Mutating a minibinder against a Sphingopyxis hemerythrin-like protein

The target is a hemerythrin-like domain-containing protein from Sphingopyxis.

Target sequence: MPFVHEMRRLRAEHAELARLSRQLADLLEASAAPPSTEIEPIRAQLRDTLTRHLKCEDWALYPRLRAAGETDAARLARDFADAMGHVADDYDAYDRRWPPARVAAEWPAFRAESRAMLAALDERMERENRELYPLVDRLAEQGLQPSR

Starting binder sequence: MFFFPREERRRRRREDLIAIVSYWARQAAKTNPEAAESILREVRRASRDPDPSEAIRALWRLYREGRRLLAASS

Modelled complex:
């Protein structure tokens, strides 16, 4: 059952992203930039985990849901694409704009953009966990009866 | 635990987005002052919008527009 294993991984990645997001958010509470040795490893883990996660969703999961015709999951996948479909590109561009020297020099702007990006990521994950992933689970169970 | 009511979380998110969109607009003004001014005008409209969800959606569009202007000027 490929969806069952993929969904387990996707949910585990949500938990890891939430943990990494919390670690970054805690550092963002500082009034001045922490040393790069504290913040850059967290940023690297977040970037790497998020890239893998969103590629799986955007390249495999979401297109398959959109192709499912006029189902609730297909409608929700279209709504998610309209609202949050650029999160991977947005995050990648944001991460590239902030080399360590700029983070130190422009800490308040880095804090604000990071908080906005983490909030967008959290909203996407929360809605996927609450709304989308349960529908995918139900489709996977129904997919034991192929429509071919 | 970091419990904020939903309305407070949205207010914080709006404030963060206003700050970063304004930052990017000021950077873009160096090469595209008319587009930057347009973005800043819309940021002020969004900051006064009584519907926080609409304001946040508008601010995300402005954030992406500002980012594209900077990428095009590089």
């Amino acid at each position: 059952m490929p969806f069952v294993h993929e969904m387990r991984r996707l949910r585990a990645e949500h938990a890891e992203l939430a943990r990494l997001s919390r670690q970054l958010a805690d550092l963002l509470e500082a009034s001045a930039a922490p040393p790069s040795t504290e913040i850059e490893p967290i940023r690297a883990q977040l970037r790497d985990t998020l890239t893998r996660h969103l590629k799986c969703e955007d390249w495999a999961l979401y297109p398959r849901l959109r192709a499912a015709g006029e189902t609730d999951a297909a409608r929700l996948a279209r709504d998610f694409a309209d609202a949050m479909g650029h999160v991977a590109d947005d995050y990648d561009a944001y991460d590239r704009r902030w080399p360590p020297a700029r983070v130190a020099a422009e800490w308040p702007a880095f804090r604000a953009e990071s908080r906005a990006m983490l909030a967008a990521l959290d909203e996407r994950m929360e809605r996927e966990n609450r709304e989308l992933y349960p529908l995918v689970d139900r489709l996977a169970e129904q997919g034991l009866q192929p429509s071919r | 635990m970091f419990f904020f009511p939903r309305e407070e979380r949205r207010r914080r998110r709006r404030e963060d987005l206003i700050a970063i969109v304004s930052y990017w607009a000021r950077q873009a003004a160096k090469t595209n002052p008319e587009a930057a001014e347009s973005i800043l005008r819309e940021v002020r409209r969004a900051s006064r919008d009584p519907d926080p969800s609409e304001a946040i959606r508008a601010l995300w569009r402005l954030y992406r527009e500002g980012r594209r202007l900077l990428a095009a000027s590089s």

All the structures and outcomes here are computed by a structural model, so they are plausible predictions that no experiment has checked.

1. What does A19→I, in the binder's first helix, do to the starting design? Result: predicted affinity rises. The model cannot place the starting binder on the target with any confidence, whereas this variant docks with I19 against target A112. An alanine on a helix leaves room for a larger nonpolar partner, and isoleucine probably reaches far enough to cover it. This variant becomes the running best.

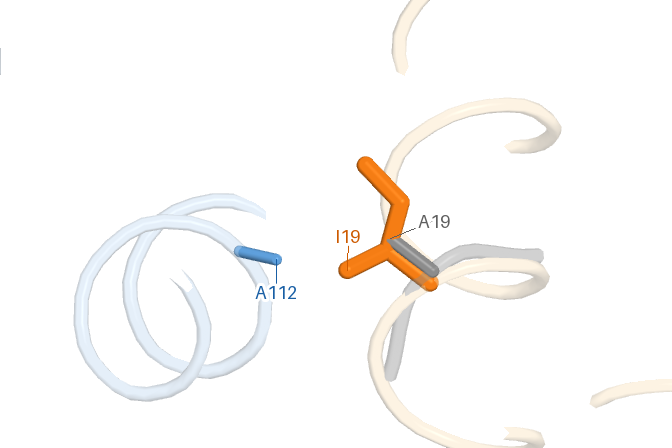
A19→I beside target A112, with the old side chain in gray, the new one in orange and the target in blue. The close-ups each come from a single predicted structure, whose polar contacts are dashed; the discussion ignores those that don't recur across predictions.

2. How does the binder respond to I20→L, one position along? Result: the variant ranks far lower. Binder I20 rests on target A109 and E113, but with leucine the model finds no reliable binding arrangement. The two side chains are isomers, which suggests that shape matters here: isoleucine branches right next to the backbone, leucine one carbon farther out. I20 stays.

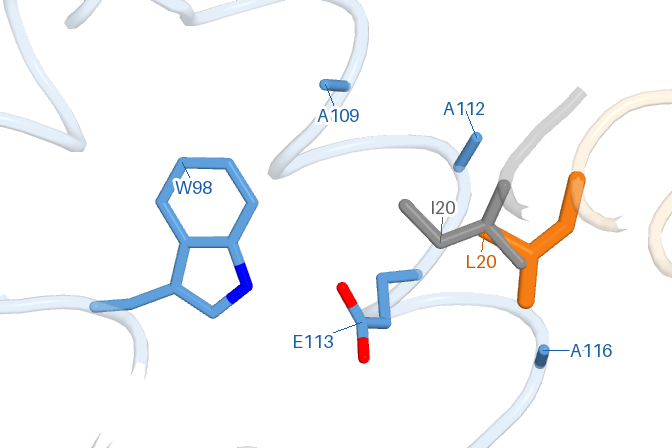
I20→L with target W98, A109, A112, E113 and A116.

3. What comes of R13→H, earlier in the first helix? Result: the mutation is predicted to boost binding. Binder R13 touches target A119 and forms a salt bridge with target E123. Histidine gives up the bridge but lies against both A116 and A119, and a compact ring may suit this flat alanine surface better than a long, charged chain. Elsewhere, binder Y23 gains a hydrogen bond to target R102, while binder W24 and R67 lose touch with target W98 and A93, respectively. H13 joins I19 in the running best.

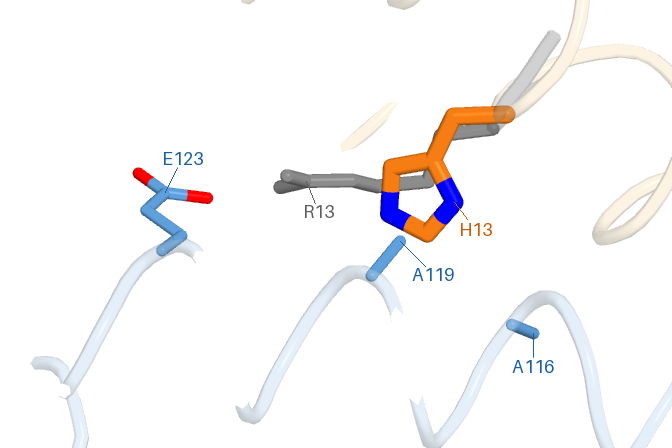
R13→H with target A116, A119 and E123.

4. What is the effect of W24→F, farther along the same helix? Result: predicted affinity rises sharply. The tryptophan contacts target R97, R102 and E113 and donates a hydrogen bond to E113. Phenylalanine keeps only the contact with R97, while binder R67 returns to target A93. The smaller ring may let the helices settle more comfortably, though the contacts alone do not explain so large a gain. F24 is carried forward with H13 and I19.

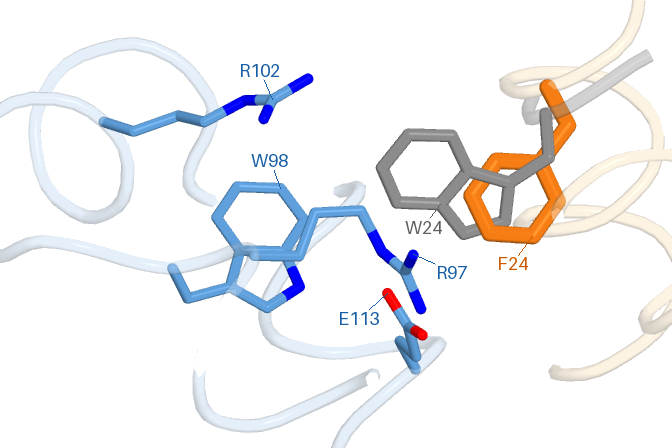
W24→F with target R97, W98, R102 and E113.

5. How does S53→R, in the binder's third helix, compare with the running best? Result: it is predicted to be tolerated, with no real change. Neither side chain keeps any contact with the target. Elsewhere, binder R9 loses its salt bridge with target E126, and binder R6 moves away from the like charge of target R130. These shifts may offset each other, or both may matter little. S53 is retained.

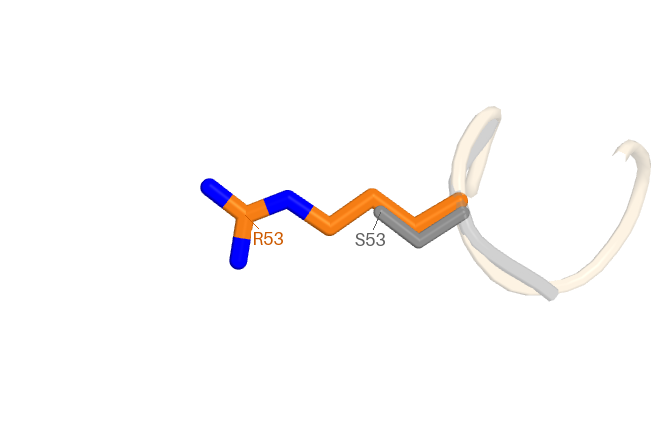
S53→R, with no target residue near enough to draw.

6. What happens with I20→A in the first helix? Result: the mutation is predicted to be severely damaging. Alanine still touches target E113 but no longer reaches A109. Binder Y23 picks up a hydrogen bond to target E106, which does not rescue the variant. A lone methyl group probably leaves too much of this site unfilled, and the running best keeps its isoleucine.

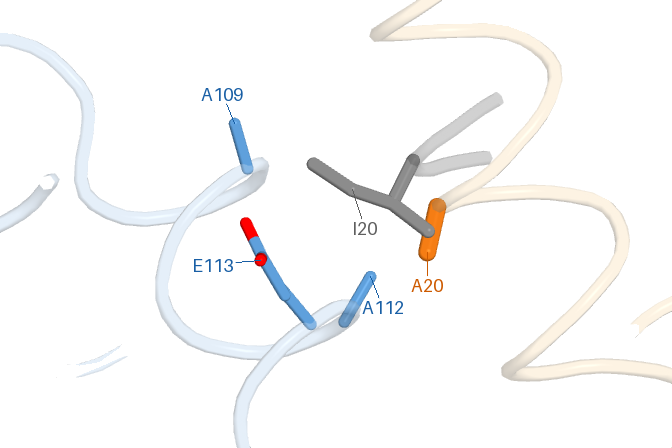
I20→A with target A109, A112 and E113.

7. And I19→E, at the neighboring position? Result: predicted affinity falls. Glutamate still meets target A112, but binder I20 slips off target A109, while binder Y23 gains the hydrogen bond to target E106. The likely cost is a carboxylate beside a methyl group, which offers the charge no partner. A contact can persist even as its chemistry worsens. I19 remains.

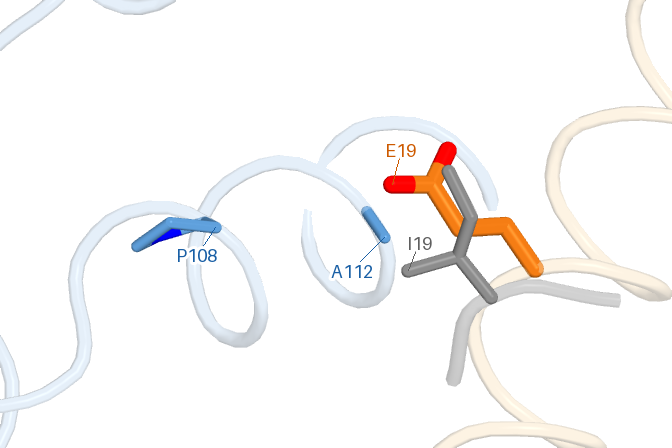
I19→E with target P108 and A112.

8. What follows from Y63→R in the third helix? Result: this variant ranks much lower. Binder Y63 lies against target E113 and M117 and hydrogen-bonds to E113. Arginine could in principle pair with that glutamate, yet the model can no longer dock the binder convincingly. Presumably a flexible, charged chain cannot replace a rigid ring next to methionine. The tyrosine is kept.

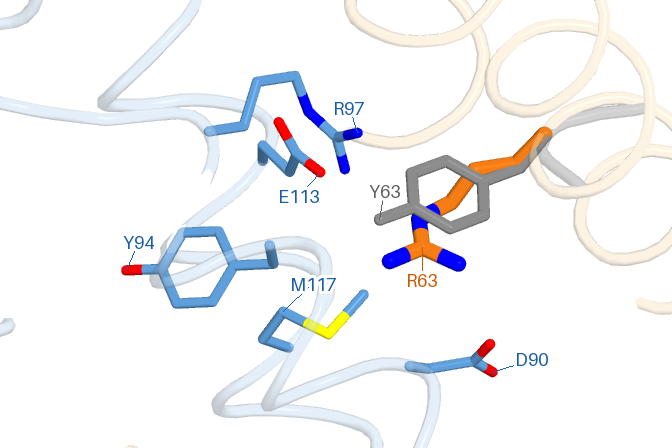
Y63→R, laid onto the earlier design's pose, with target D90, Y94, R97, E113 and M117.

9. What does the model make of Y23→L, in the first helix? Result: the mutation is predicted to diminish binding. Leucine keeps the tyrosine's contact with target A109 but has no hydroxyl to hydrogen-bond with target R102. Binder H13, D16 and I20 also lose contact with target A116, A112 and A109, respectively. The tyrosine therefore seems to help seat a long stretch of the helix, and it stays.

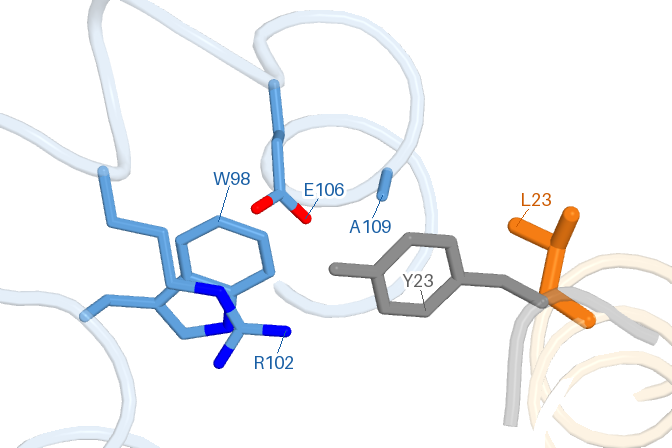
Y23→L with target W98, R102, E106 and A109.

10. Where does F2→L, in the binder's N-terminal loop, leave the design? Result: it ranks about level with the running best. The phenylalanine only brushes target R22 and D122, and leucine makes no lasting contact. So marginal an interaction appears to contribute little, even from a large hydrophobic ring. The mutation is not adopted.

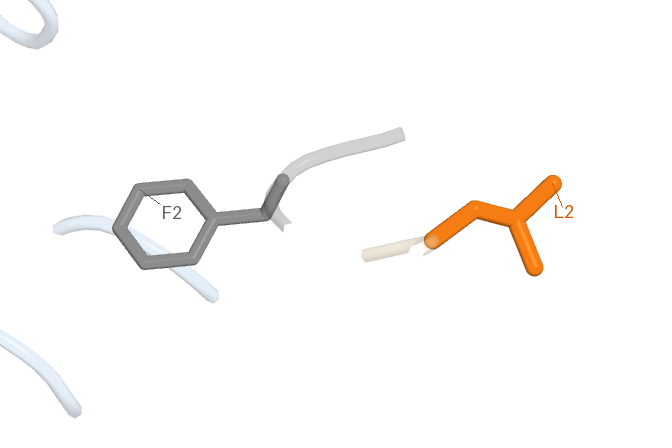
F2→L, with the old binder laid onto the new pose and no target residue near enough to draw.

11. How does Q27→K, in the first helix, fare? Result: predicted affinity is essentially unchanged. Glutamine has no persistent partner on the target, while lysine brings a positive charge near target R102. Meanwhile, binder Y23 comes to rest against target E106 and hydrogen-bonds to it. Any repulsion may be softened by water at the rim of the interface, or balanced by that gain. Q27 stays.

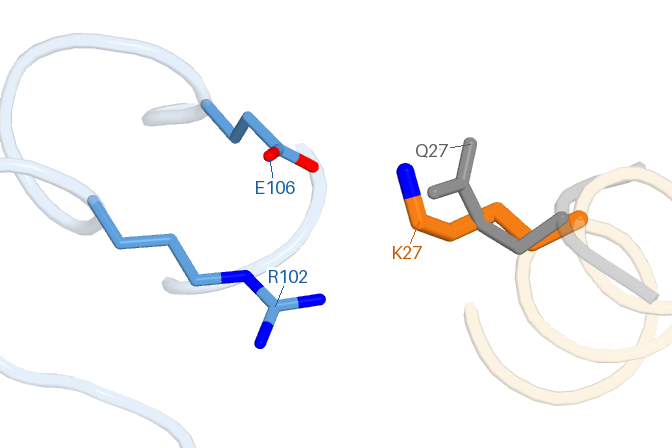
Q27→K with target R102 and E106.

12. What about I20→K, in the same helix? Result: it is predicted to diminish binding greatly. Where isoleucine sits on target A109 and E113, lysine leaves the binder without a credible docked position. The nearby glutamate might look like a charge partner, but this site seems to need compact nonpolar bulk, which a long, unbranched cation supplies poorly. The variant is set aside.

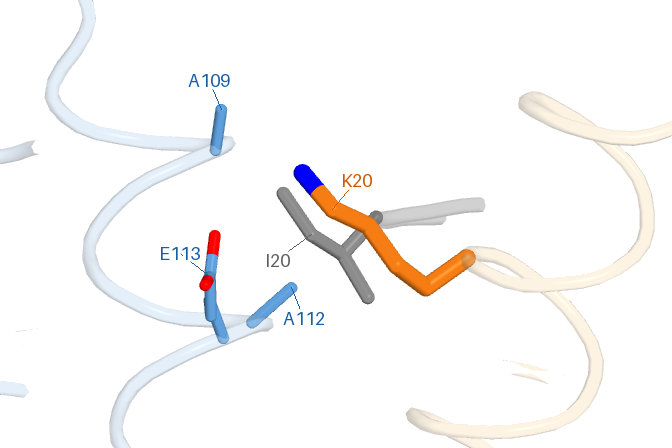
I20→K with target A109, A112 and E113.

13. What does F3→S do in the N-terminal loop? Result: the mutation is predicted to be tolerated, with neither gain nor loss. Binder F3 just grazes target R22, and serine holds no contact at all. That a large aromatic can give way to a small polar residue suggests, along with F2→L, that this tail carries little of the interface. The running best is unchanged.

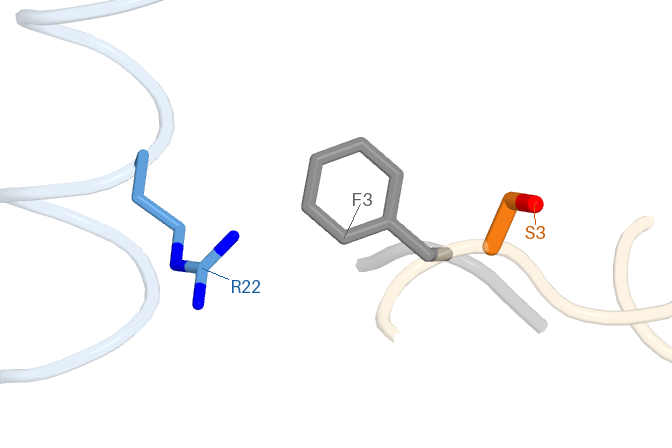
F3→S with target R22.

14. What is the outcome of Y63→Q in the third helix? Result: predicted affinity falls steeply. The tyrosine's contacts with target E113 and M117 give way to a complex that the model cannot settle on. Glutamine is neutral and can donate a hydrogen bond, so the earlier result with arginine is unlikely to be about charge alone. Both replacements lack the aromatic ring and the hydroxyl it holds in position. Y63 is retained.

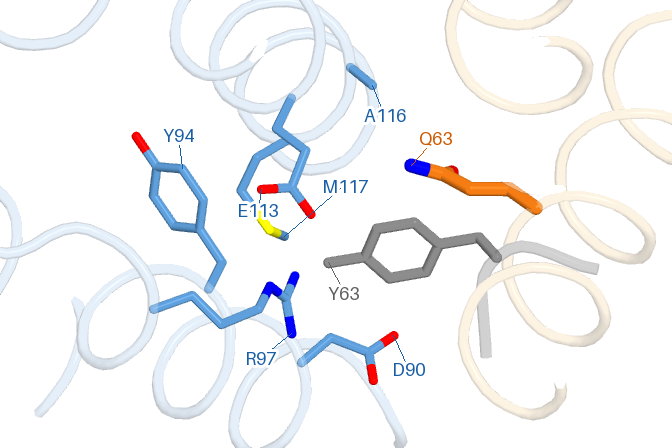
Y63→Q with target D90, Y94, R97, E113, A116 and M117.

15. How does I20→E play out in the first helix? Result: the mutation is predicted to be highly damaging. No dependable pose remains to show what replaces the isoleucine's contacts with target A109 and E113. Glutamate would probably be partly buried next to the like charge of E113. Since lysine also fares badly, the site appears to reject charge of either sign. The running best stands.

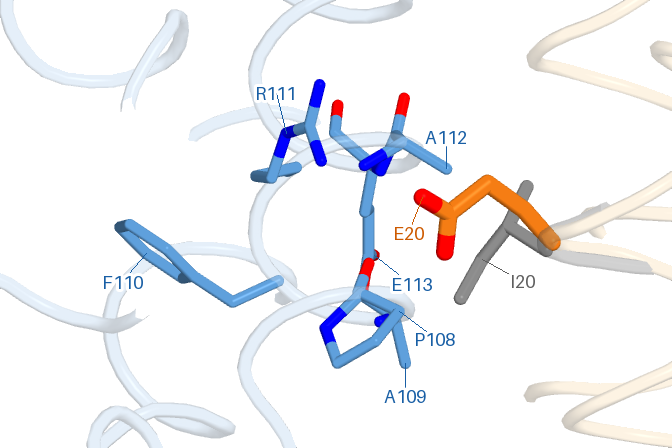
I20→E, laid onto the earlier design's pose, with target residues P108 through E113.

16. What does I20→L do now that the binder carries H13 and F24? Result: once again the variant ranks far lower. This time it does dock, with leucine touching target E113 but missing A109, and both binder D16 and I19 lose contact with target A112. Leucine's shape may hold this part of the helix away from the target. The penalty appears in both backgrounds, and I20 stays.

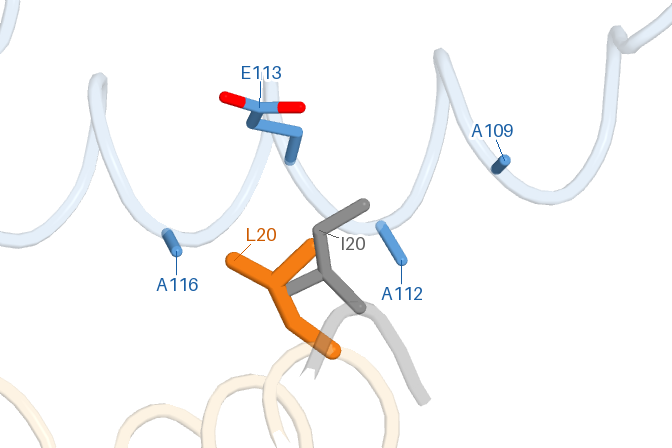
I20→L with target A109, A112, E113 and A116.

17. What happens with D16→E, one turn earlier in that helix? Result: predicted affinity falls. Aspartate sits against target A112 and R115, whereas glutamate shifts to R115 and A116. Binder I20 trades target A109 for A112, binder H13 leaves target A116, and the salt bridge from binder R9 to target E126 breaks, although binder W60 gains contact with target H86. The charge is the same, so the extra methylene probably nudges the helix out of its preferred seat. D16 is kept.

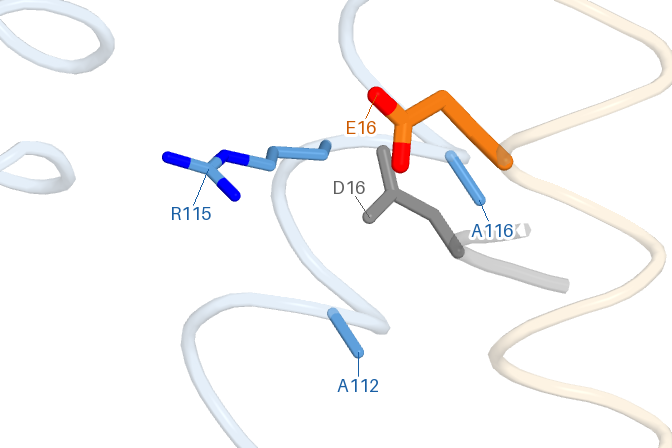
D16→E with target A112, R115 and A116.

18. What is the effect of R64→N in the third helix? Result: the mutation is predicted to diminish binding. Binder R64 lies against target H86, hydrogen-bonds to it and forms a salt bridge with target D90. Asparagine, short and uncharged, keeps none of this, which probably explains the loss, and binder R67 also leaves target A93. A new salt bridge from binder D16 to target R115, and contact between binder Y23 and target E106, do not compensate. R64 remains.

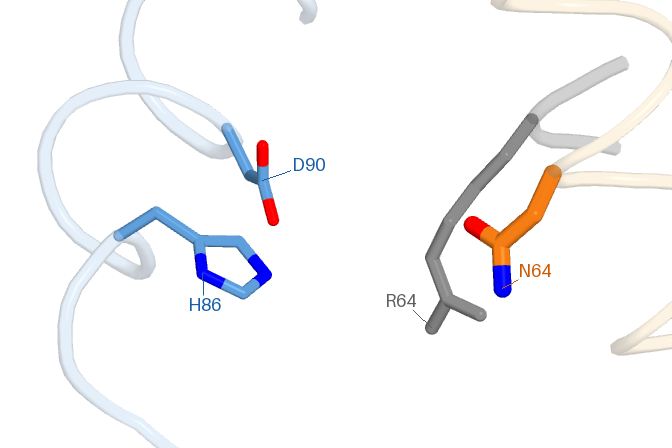
R64→N with target H86 and D90.

19. How does I20→V, in the first helix, compare? Result: it is predicted to be tolerated, ranking about the same as the running best. Valine keeps target E113 and exchanges A109 for A112, which binder D16 stops touching; binder Y23 adds the hydrogen bond to target E106. Contact with A109 itself thus seems dispensable. Unlike alanine, leucine, lysine and glutamate, valine shares isoleucine's branch next to the backbone, and that nonpolar shape is probably what the site needs. With no gain, I20 is retained.

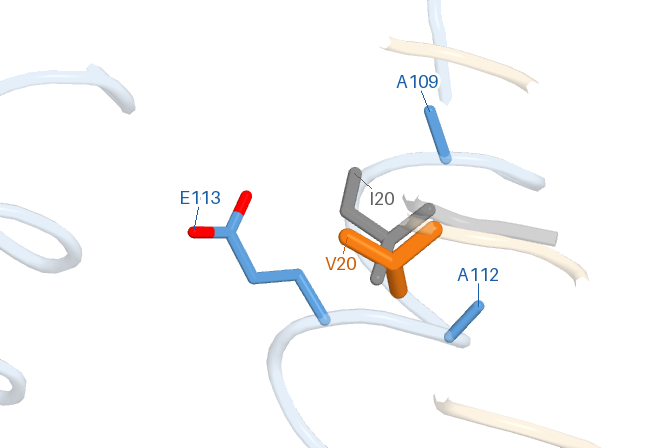
I20→V with target A109, A112 and E113.

The best design overall is variant 4, which combines A19→I, R13→H and W24→F. It ranks far higher than the start, and its interface is predicted with confidence.

Final binder sequence: MFFFPREERRRRHREDLIIIVSYFARQAAKTNPEAAESILREVRRASRDPDPSEAIRALWRLYREGRRLLAASS

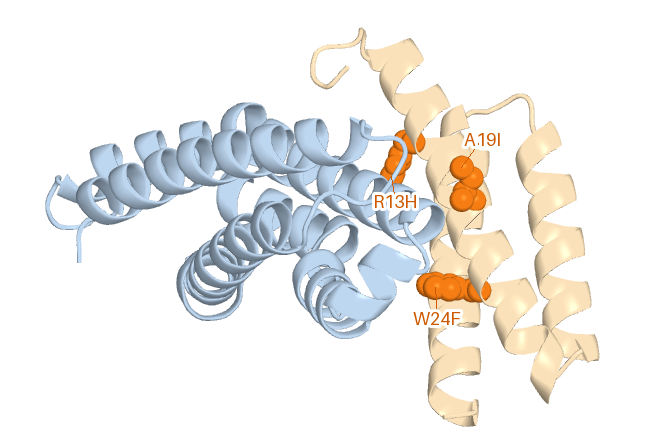
The final complex, with the target in pale blue, the binder in pale orange and the side chains that differ from the start as orange spheres.

What does this target want from a binder? The predictions favor close, well-shaped packing on the alanine-rich helical face formed by target A109, A112, A116, A119 and A120, with polar contacts around it. In the binder's first helix, they favor a nonpolar, beta-branched residue at position 20, either isoleucine or valine. They also prefer isoleucine at 19, short aspartate at 16 and compact histidine at 13. Tyrosine suits position 23, where it reaches target R102, and phenylalanine does much better than tryptophan at 24, against target R97.

In the binder's third helix, the predictions favor tyrosine at 63, for target E113 and M117, and arginine at 64, for target H86 and D90. Binder L17 and W60 also cover the nonpolar face, and binder R67 pairs with target D90, but these positions are untested. Binder positions 2, 3, 27 and 53 are indifferent to the mutations tried.

The model disfavors charge at binder positions 19 and 20, alanine or leucine at 20, a longer acid at 16, loss of the tyrosine at 23 or 63, and loss of the arginine at 64. Good fit seems to matter more than added polar contacts, since the histidine at 13 and the phenylalanine at 24 each give one up and still raise predicted affinity.